# Editing a nanobody against a glutaredoxin domain-containing protein

The nanobody covers a patch of its target, a glutaredoxin domain-containing protein, formed by the end of a helix, the loop and strand that follow, and one face of another helix. This surface offers exposed backbone, charged side chains and a small hydrophobic cluster. All structures and outcomes here are computed predictions, not measurements.

Target sequence: MEGVVGIKLFGHKDCHKTKIYQSYLKEKGIEFDFLDVHEDDAAADELRSLYTTGKLNFPTILVGTKKLRNPKFKDLDKWLEASIK

Starting nanobody: EVQLLESGGGEVQPGGSLRLSCAASGFTVRKVLMSWYRQAPGKQREWVSTINFLGRIRYAESVKGRFTISRDNAKNTLYLQMSSLRAEDTAVYYCAKTYAFGGRWRPDPSSVEYWGQGTLVTVKP

Modelled complex:
């Protein structure tokens, strides 16, 4: 098995920022799981568990265990690159 | 404006080697999903290999172990090193800038945003 860290994008299909991150990751060829927090109760529960407030803070990108809330692209690239160790 | 210029094609004997180059302009090869495709006479264009932003590489089963994709970031150039060439590798080879479809990578020519003009590789019978 390759040591690839899992990438999750929490959001919903009608959210403009979610669409931007989907397109960004697709252009870079990054495999990720899209978790729609409006259509999937388990996805919503998982997202709430990432925050001490229990709020549905989307979009959120999980790079392995690293939680990125609405990141700038430069920061997202940094964590994506760090994930390939 | 995006341009992709392939070179390095030619005639080669079975078992021989060639290196294809794709000089890119208008975007940074290192930052995006890049692929090689090929089209043999009378056949549909087929996926050969892909390299993504993180350097993750995939190959079609038919070329695995014989072809190596790479890039030179200083030259903004994508490469395909081909070894142990066979007659069935004869094709026009295309460099492509592509998207991952549906959040997961799929080899599909319809996901190609930009194609190069192609370079012909002929493996003699």
């Amino acid at each position: 098995m390759e040591g690839v860290v899992g990438i999750k994008l929490f959001g919903h299909k009608d959210c403009h920022k979610t669409k931007i991150y989907q397109s960004y990751l697709k252009e870079k060829g990054i495999e990720f799981d899209f978790l729609d927090v409006h259509e999937d109760d388990a996805a919503a529960d998982e997202l709430r568990s990432l925050y001490t407030t229990g709020k549905l803070n989307f979009p959120t990108i999980l790079v392995g265990t690293k939680k990125l809330r609405n990141p700038k692209f430069k920061d997202l690239d940094k964590w994506l690159e760090a994930s390939i160790k | 404006e995006v341009q992709l210029l392939e070179s390095g094609g030619g005639e080669v004997q079975p078992g021989g080697s060639l290196r294809l180059s794709c000089a890119a302009s208008g975007f940074t090869v290192r930052k995006v999903l890049m692929s090689w495709y090929r089209q043999a006479p009378g056949k549909q264009r087929e996926w050969v290999s892909t390299i993504n932003f993180l350097g993750r590489i995939r190959y079609a089963e038919s070329v695995k172990g014989r072809f190596t994709i790479s890039r030179d970031n200083a030259k903004n150039t994508l490469y395909l090193q081909m070894s142990s060439l066979r007659a069935e590798d004869t094709a026009v080879y295309y460099c492509a800038k592509t998207y991952a479809f549906g959040g997961r990578w799929r080899p599909d020519p319809s996901s190609v945003e930009y194609w190069g003009q192609g370079t012909l590789v002929t493996v003699k019978p």

Numbering is sequential along each chain and follows no antibody scheme. Binder L33, F53, A100 and G103 form backbone-to-backbone hydrogen bonds with target E27, K28, K26 and F32, respectively, with salt bridges around them. Each mutant is built from and compared with the reference, the best design so far, initially the starting nanobody.

## K31->V/L54->P/R56->S

The binder bearing these edits is predicted to engage the target less tightly than the reference does. In the reference, binder K31 makes a backbone hydrogen bond with target K28, binder L54 rests against target I30, L80, E81 and I84, and binder R56 is peripheral. Proline may distort CDR2, but the mutant cannot be placed reliably.

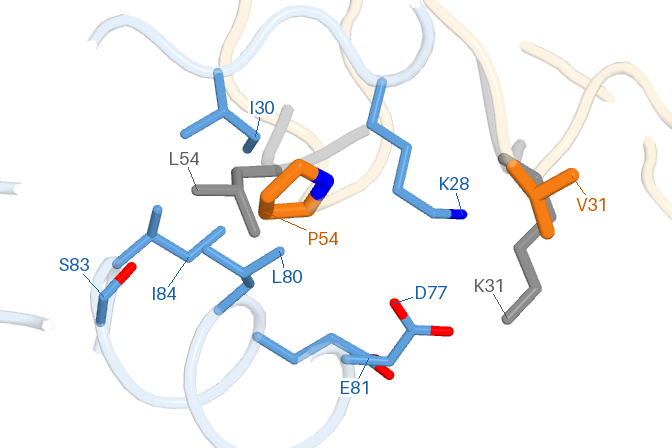
Binder L54->P/K31->V near target K28, I30, L80 and I84, with old side chains gray, new ones orange and target residues blue. In every panel, a dashed line is a polar contact in that particular model; the text counts only contacts that most of the models share.

## R56->H/T98->R

This pair is expected to weaken binding. Binder R56 grazes target V4 and E31, whereas histidine keeps no stable contact. Binder position 98 only brushes target E27 with either side chain. These small differences do not clearly explain the loss.

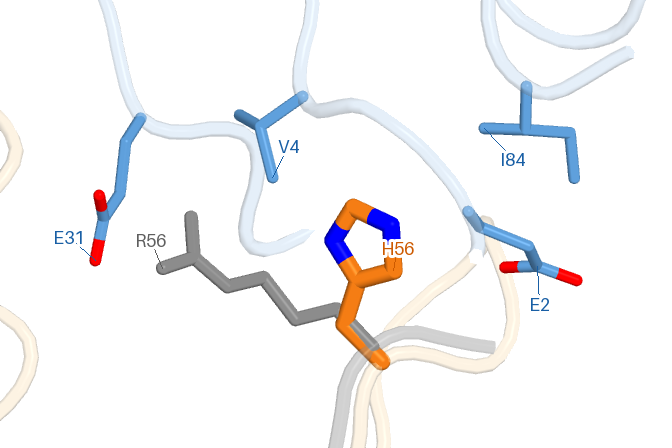
Binder R56->H near target V4 and E31.

## K31->N/L54->Y/A100->E

These edits may render the binder far less potent than the reference, according to the prediction. Binder A100 lies against target G29, where glutamate could bury a charge, and tyrosine may crowd the hydrophobic site of binder L54. No dependable complex emerges to test either idea.

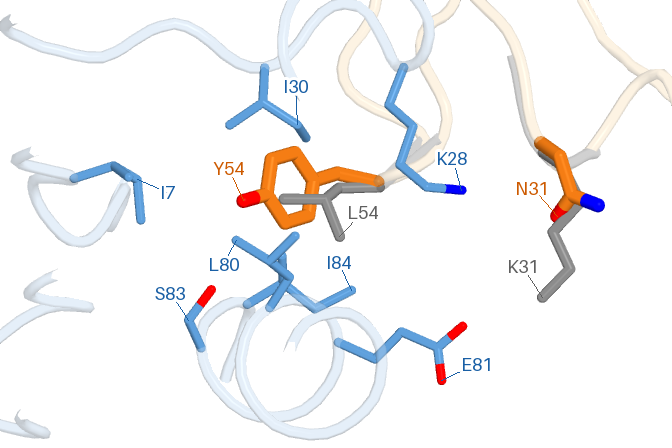
Binder L54->Y/K31->N, overlaid on the reference pose, near target K28, I30 and L80.

## N52->T/R58->Y/A100->D

Relative to the reference, this mutant is modelled as a much poorer binder, and its placement is uncertain. It removes the binder N52 amide, which hydrogen-bonds to the backbone of target G29, and the binder R58 charge, which pairs with target E31. An acid at binder position 100 may again be unwelcome.

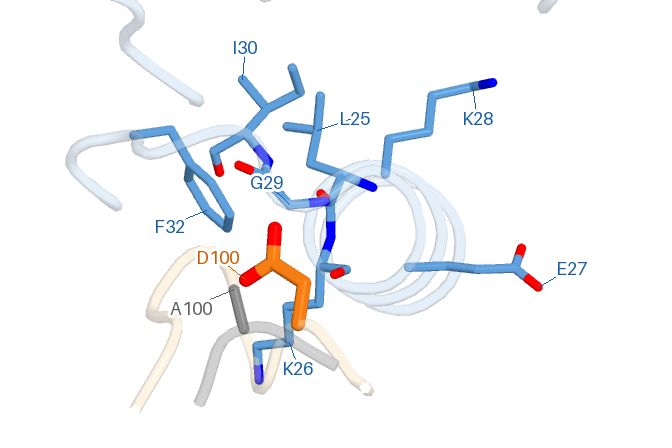
Binder A100->D, overlaid on the reference pose, near target K26 and G29.

## V32->H/K97->H/Y99->K

The predicted verdict is a loss. All three original binder residues meet target E27, K97 through a salt bridge, and binder Y99 also lies against target K26. The new contacts are unresolved, but histidine, being mostly neutral, probably replaces lysine poorly.

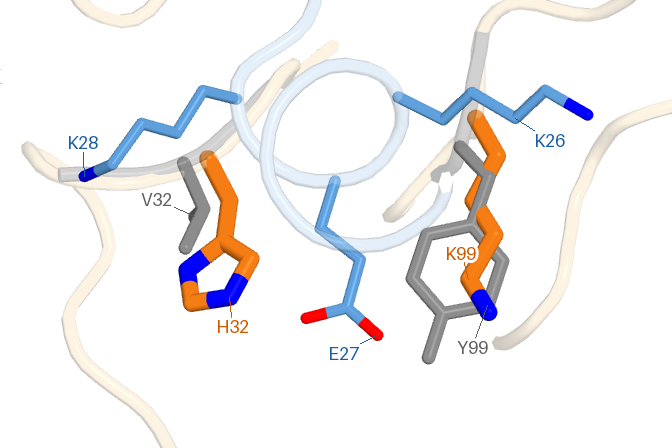
Binder Y99->K/V32->H near target K26, E27 and K28.

## V32->K/L33->W/G102->W

This mutant is predicted to hold the target far less tightly than the reference does. Binder V32 and L33 sit against target E27 and G29, while binder G102 skims target K26. No clear binding mode remains, perhaps because bulky tryptophans keep the backbones apart.

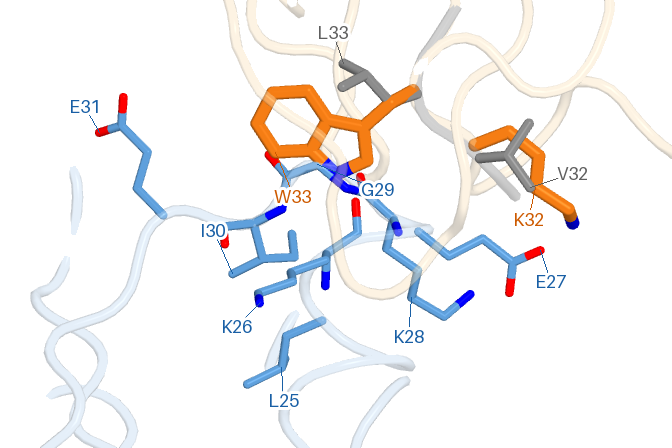
Binder L33->W/V32->K, overlaid on the reference pose, near target E27 and G29.

## R30->S/R104->Y

The expectation is that these edits weaken binding. Binder R30 and R104 form salt bridges with target E81 and D33, respectively. Neutral replacements cannot supply that attraction, a plausible cause, although the mutant's geometry is uncertain.

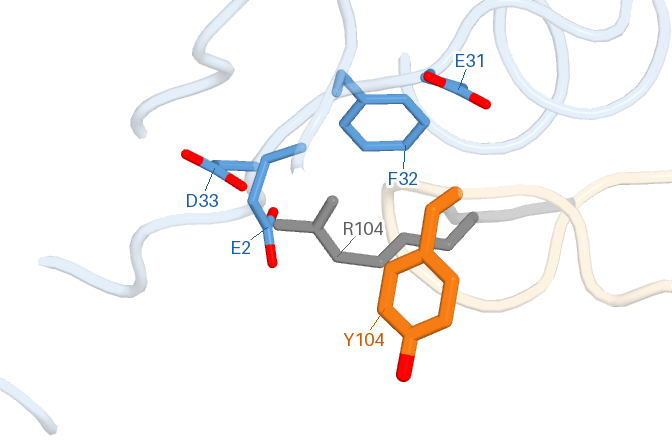
Binder R104->Y near target E31, F32 and D33.

## K31->L/Y99->V

By prediction, this pair may render the binder more potent than the reference. Binder L31 keeps the backbone hydrogen bond with target K28, and binder V99 meets target K26 and E27 as tyrosine did. Elsewhere, binder R104 settles against target E31, while binder V32 eases away from target E27. Removing a positive charge near target K28 may help, but neither edit is tested alone. This mutant becomes the reference.

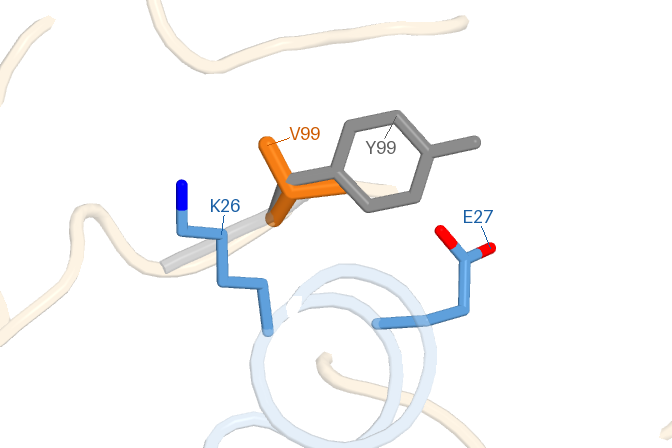
Binder Y99->V beside target K26 and E27.

## L31->I/R56->G/G102->L

Relative to the new reference, these edits make a much poorer predicted binder. In that reference, binder R56 forms a salt bridge with target E31, which glycine cannot make. Replacing the flexible binder G102 near target K26 may also strain CDR3, though the mutant has no trustworthy placement.

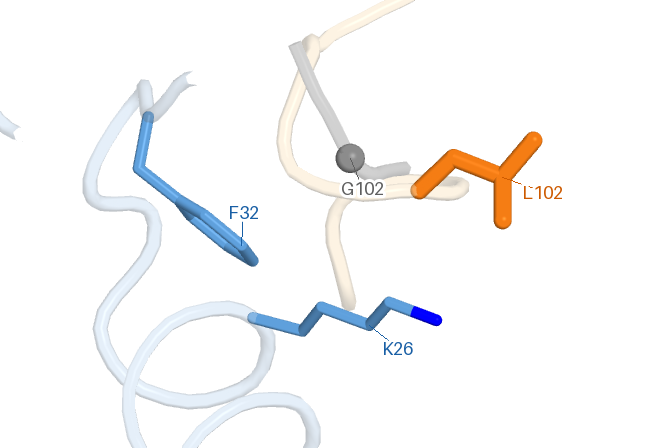
Binder G102->L near target K26 and F32.

## V32->K/F53->Y

The computed verdict is a loss. Binder K32 gains a salt bridge with target E27. Binder Y53 keeps phenylalanine's contacts with target K28 and I30 but loses those with D77, L80 and E81, and binder R104 no longer lies against target E31. The added hydroxyl may fit poorly against the helix, outweighing the new charge pair.

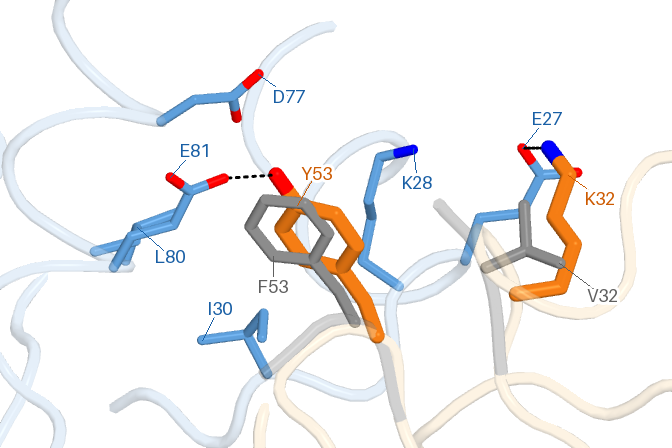
Binder F53->Y/V32->K near target E27, K28, D77 and L80.

## V32->P/R58->P

With these prolines, the binder is predicted to engage far less tightly than the reference does. Binder position 58 can no longer pair with target E31, and binder P32 may disturb the neighbouring backbone bond to target E27. The complex is too uncertain to confirm this.

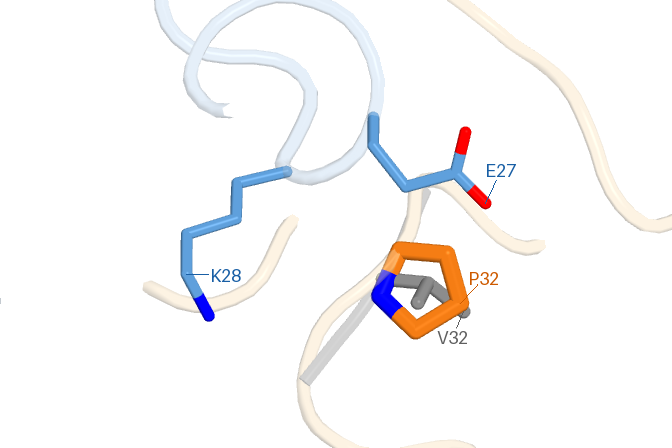
Binder V32->P, overlaid on the reference pose, near target E27 and K28.

## L54->I/K97->F

These edits are expected to weaken binding greatly, and they leave the interface undefined. Phenylalanine cannot reproduce the salt bridge from binder K97 to target E27. Isoleucine, branching nearer the backbone than leucine, may also fit target I30, L80 and I84 less well.

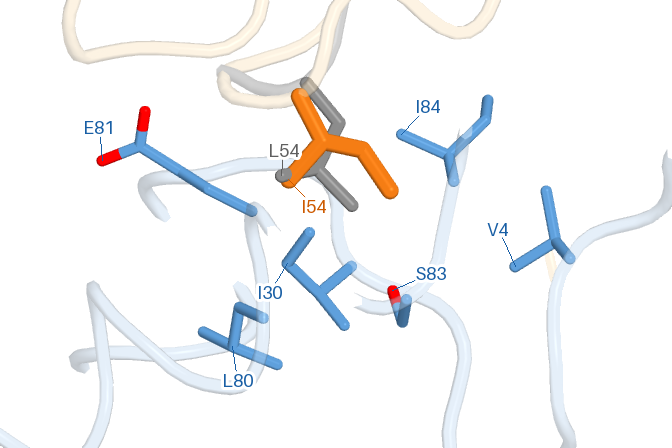
Binder L54->I near target I30, L80 and I84.

## F53->Y/R58->F/R104->N

This combination may leave the binder far less potent than the reference, as modelled. Binder R58 and R104 both pair with target E31 in the reference. Neutralizing them could compound a poor tyrosine fit at binder position 53, although the new contacts cannot be assigned.

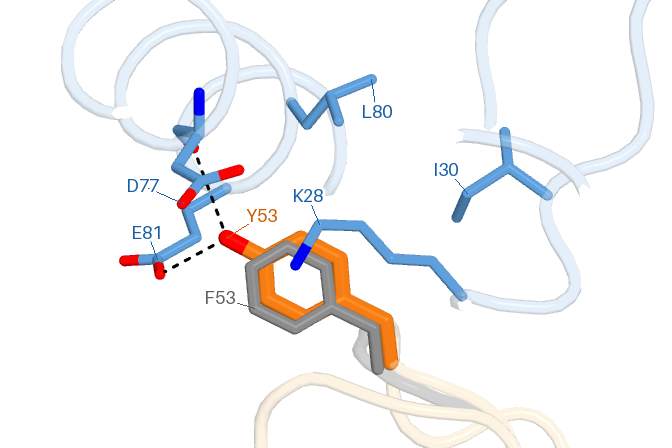
Binder F53->Y near target K28, D77, L80 and E81.

## V32->K/L33->T

Relative to the reference, this pair makes a much poorer binder in the prediction, with no settled orientation. Binder L33 covers target G29 while bonding to the backbone of target E27. The shorter, polar threonine is the likelier cause, since V32->K earlier allowed a defined complex, but it is not isolated.

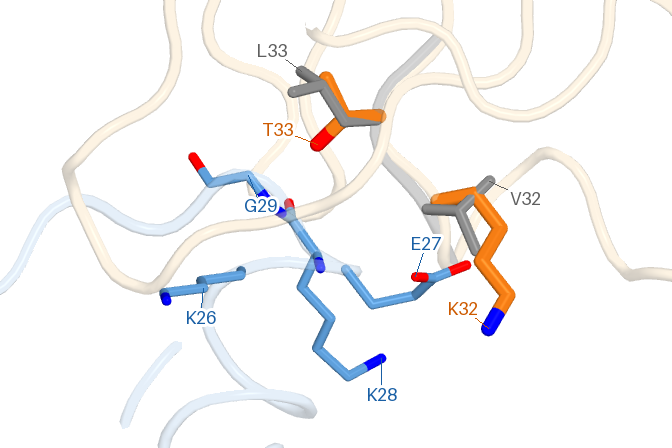
Binder L33->T/V32->K, overlaid on the reference pose, near target E27 and G29.

## R30->K/A100->L/G103->S

The predicted verdict is a large gain. Binder K30 preserves the salt bridge with target E81. Binder L100 keeps alanine's backbone bond and spreads across target K26, G29, I30 and E31. Binder S103 nestles against target F32 and adds a hydrogen bond to its backbone, while binder F53 loses contact with target L80. Fuller coverage of the target loop plausibly explains the gain. This mutant becomes the reference.

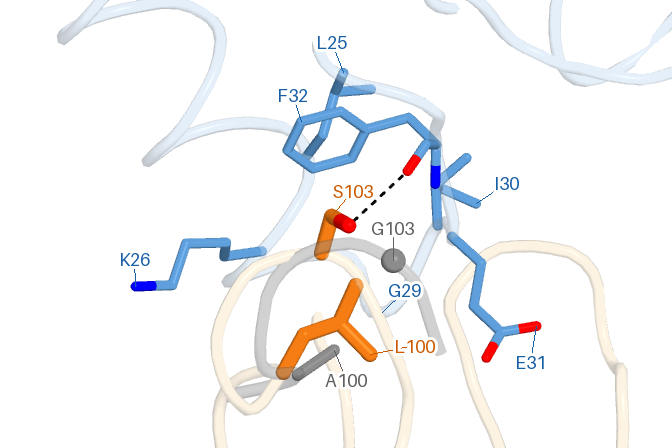
Binder A100->L/G103->S near target K26, G29, I30, E31 and F32.

## V32->Y/L54->N/S103->H

This mutant is predicted to engage the target far less tightly than the new reference does. Binder Y32 gains contact with target E27, and binder H103 reaches target F34 but loses serine's extra hydrogen bond. Binder N54 retains target I30 and I84 while losing L80 and E81. A polar amide probably suits this hydrophobic cluster poorly.

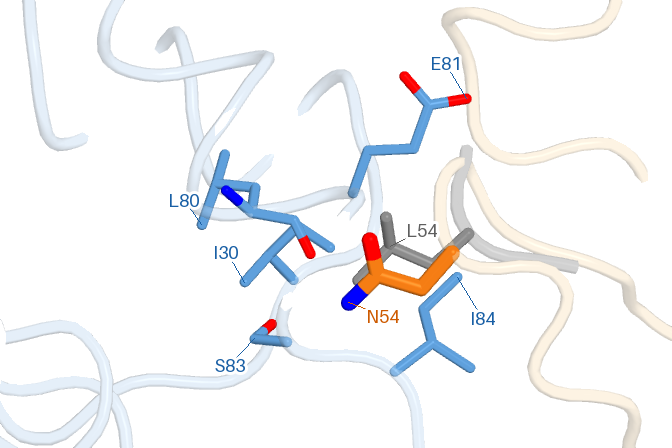
Binder L54->N near target I30, L80, E81 and I84.

## S103->G/W105->F

These edits are expected to leave binding about unchanged, so the reference stays. Binder G103 keeps the backbone pairing with target F32 but gives up serine's additional contacts. Binder F105 makes the same backbone hydrogen bond with target E31 as tryptophan. Unless the edits offset each other, serine contributes little, which points tentatively to binder L100 in the earlier gain.

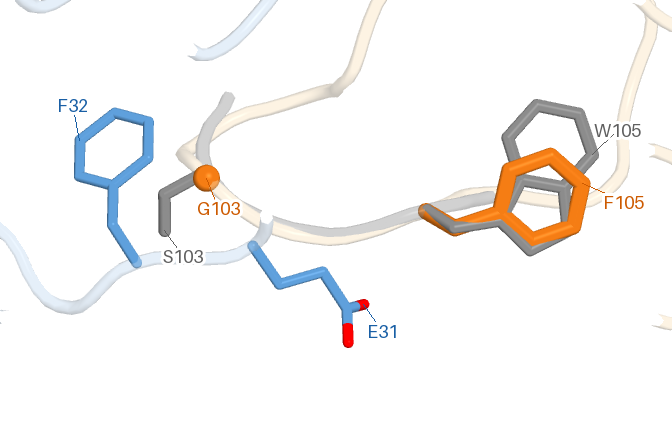
Binder S103->G/W105->F beside target E31 and F32.

## R30->K/K31->L/Y99->V/A100->L/G103->S

The best design carries these edits and is predicted to bind far better than the starting nanobody, with a confidently modelled interface.

Final sequence: EVQLLESGGGEVQPGGSLRLSCAASGFTVKLVLMSWYRQAPGKQREWVSTINFLGRIRYAESVKGRFTISRDNAKNTLYLQMSSLRAEDTAVYYCAKTVLFGSRWRPDPSSVEYWGQGTLVTVKP

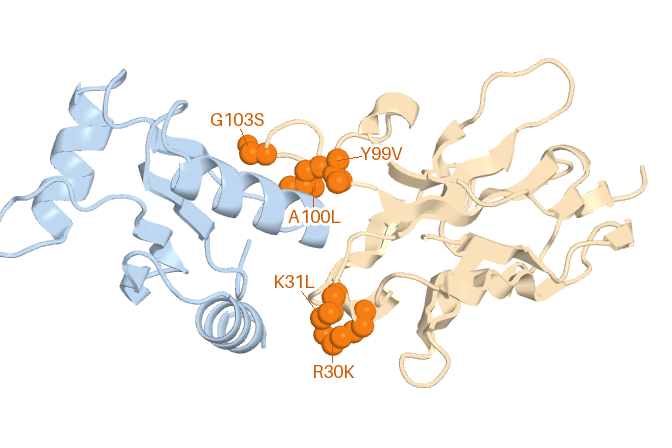
The final complex, with the target pale blue, the binder pale orange and side chains that differ from the start as orange spheres.

The predictions favor a binder whose backbone pairs with the target from K26 to F32, through binder positions 33, 53, 100 and 103. Hydrophobic side chains accompany that pairing: binder L33 and L100 over the target loop, F53 against the target helix, and L54 in the hydrophobic cluster. Binder L31 and V99 are favored together, while position 103 appears to accept glycine or serine.

Around this core, the favored designs keep the binder N52 hydrogen bond to target G29 and positive charges at binder positions 30, 58, 97 and 104, facing target E81, E31, E27 and D33, respectively. Although combined edits leave individual causes uncertain, the predictions argue against removing those charges, adding prolines to the contacting loops, placing acids at binder position 100 or tyrosine at 53, and changing the size, shape or polarity of binder L33 and L54.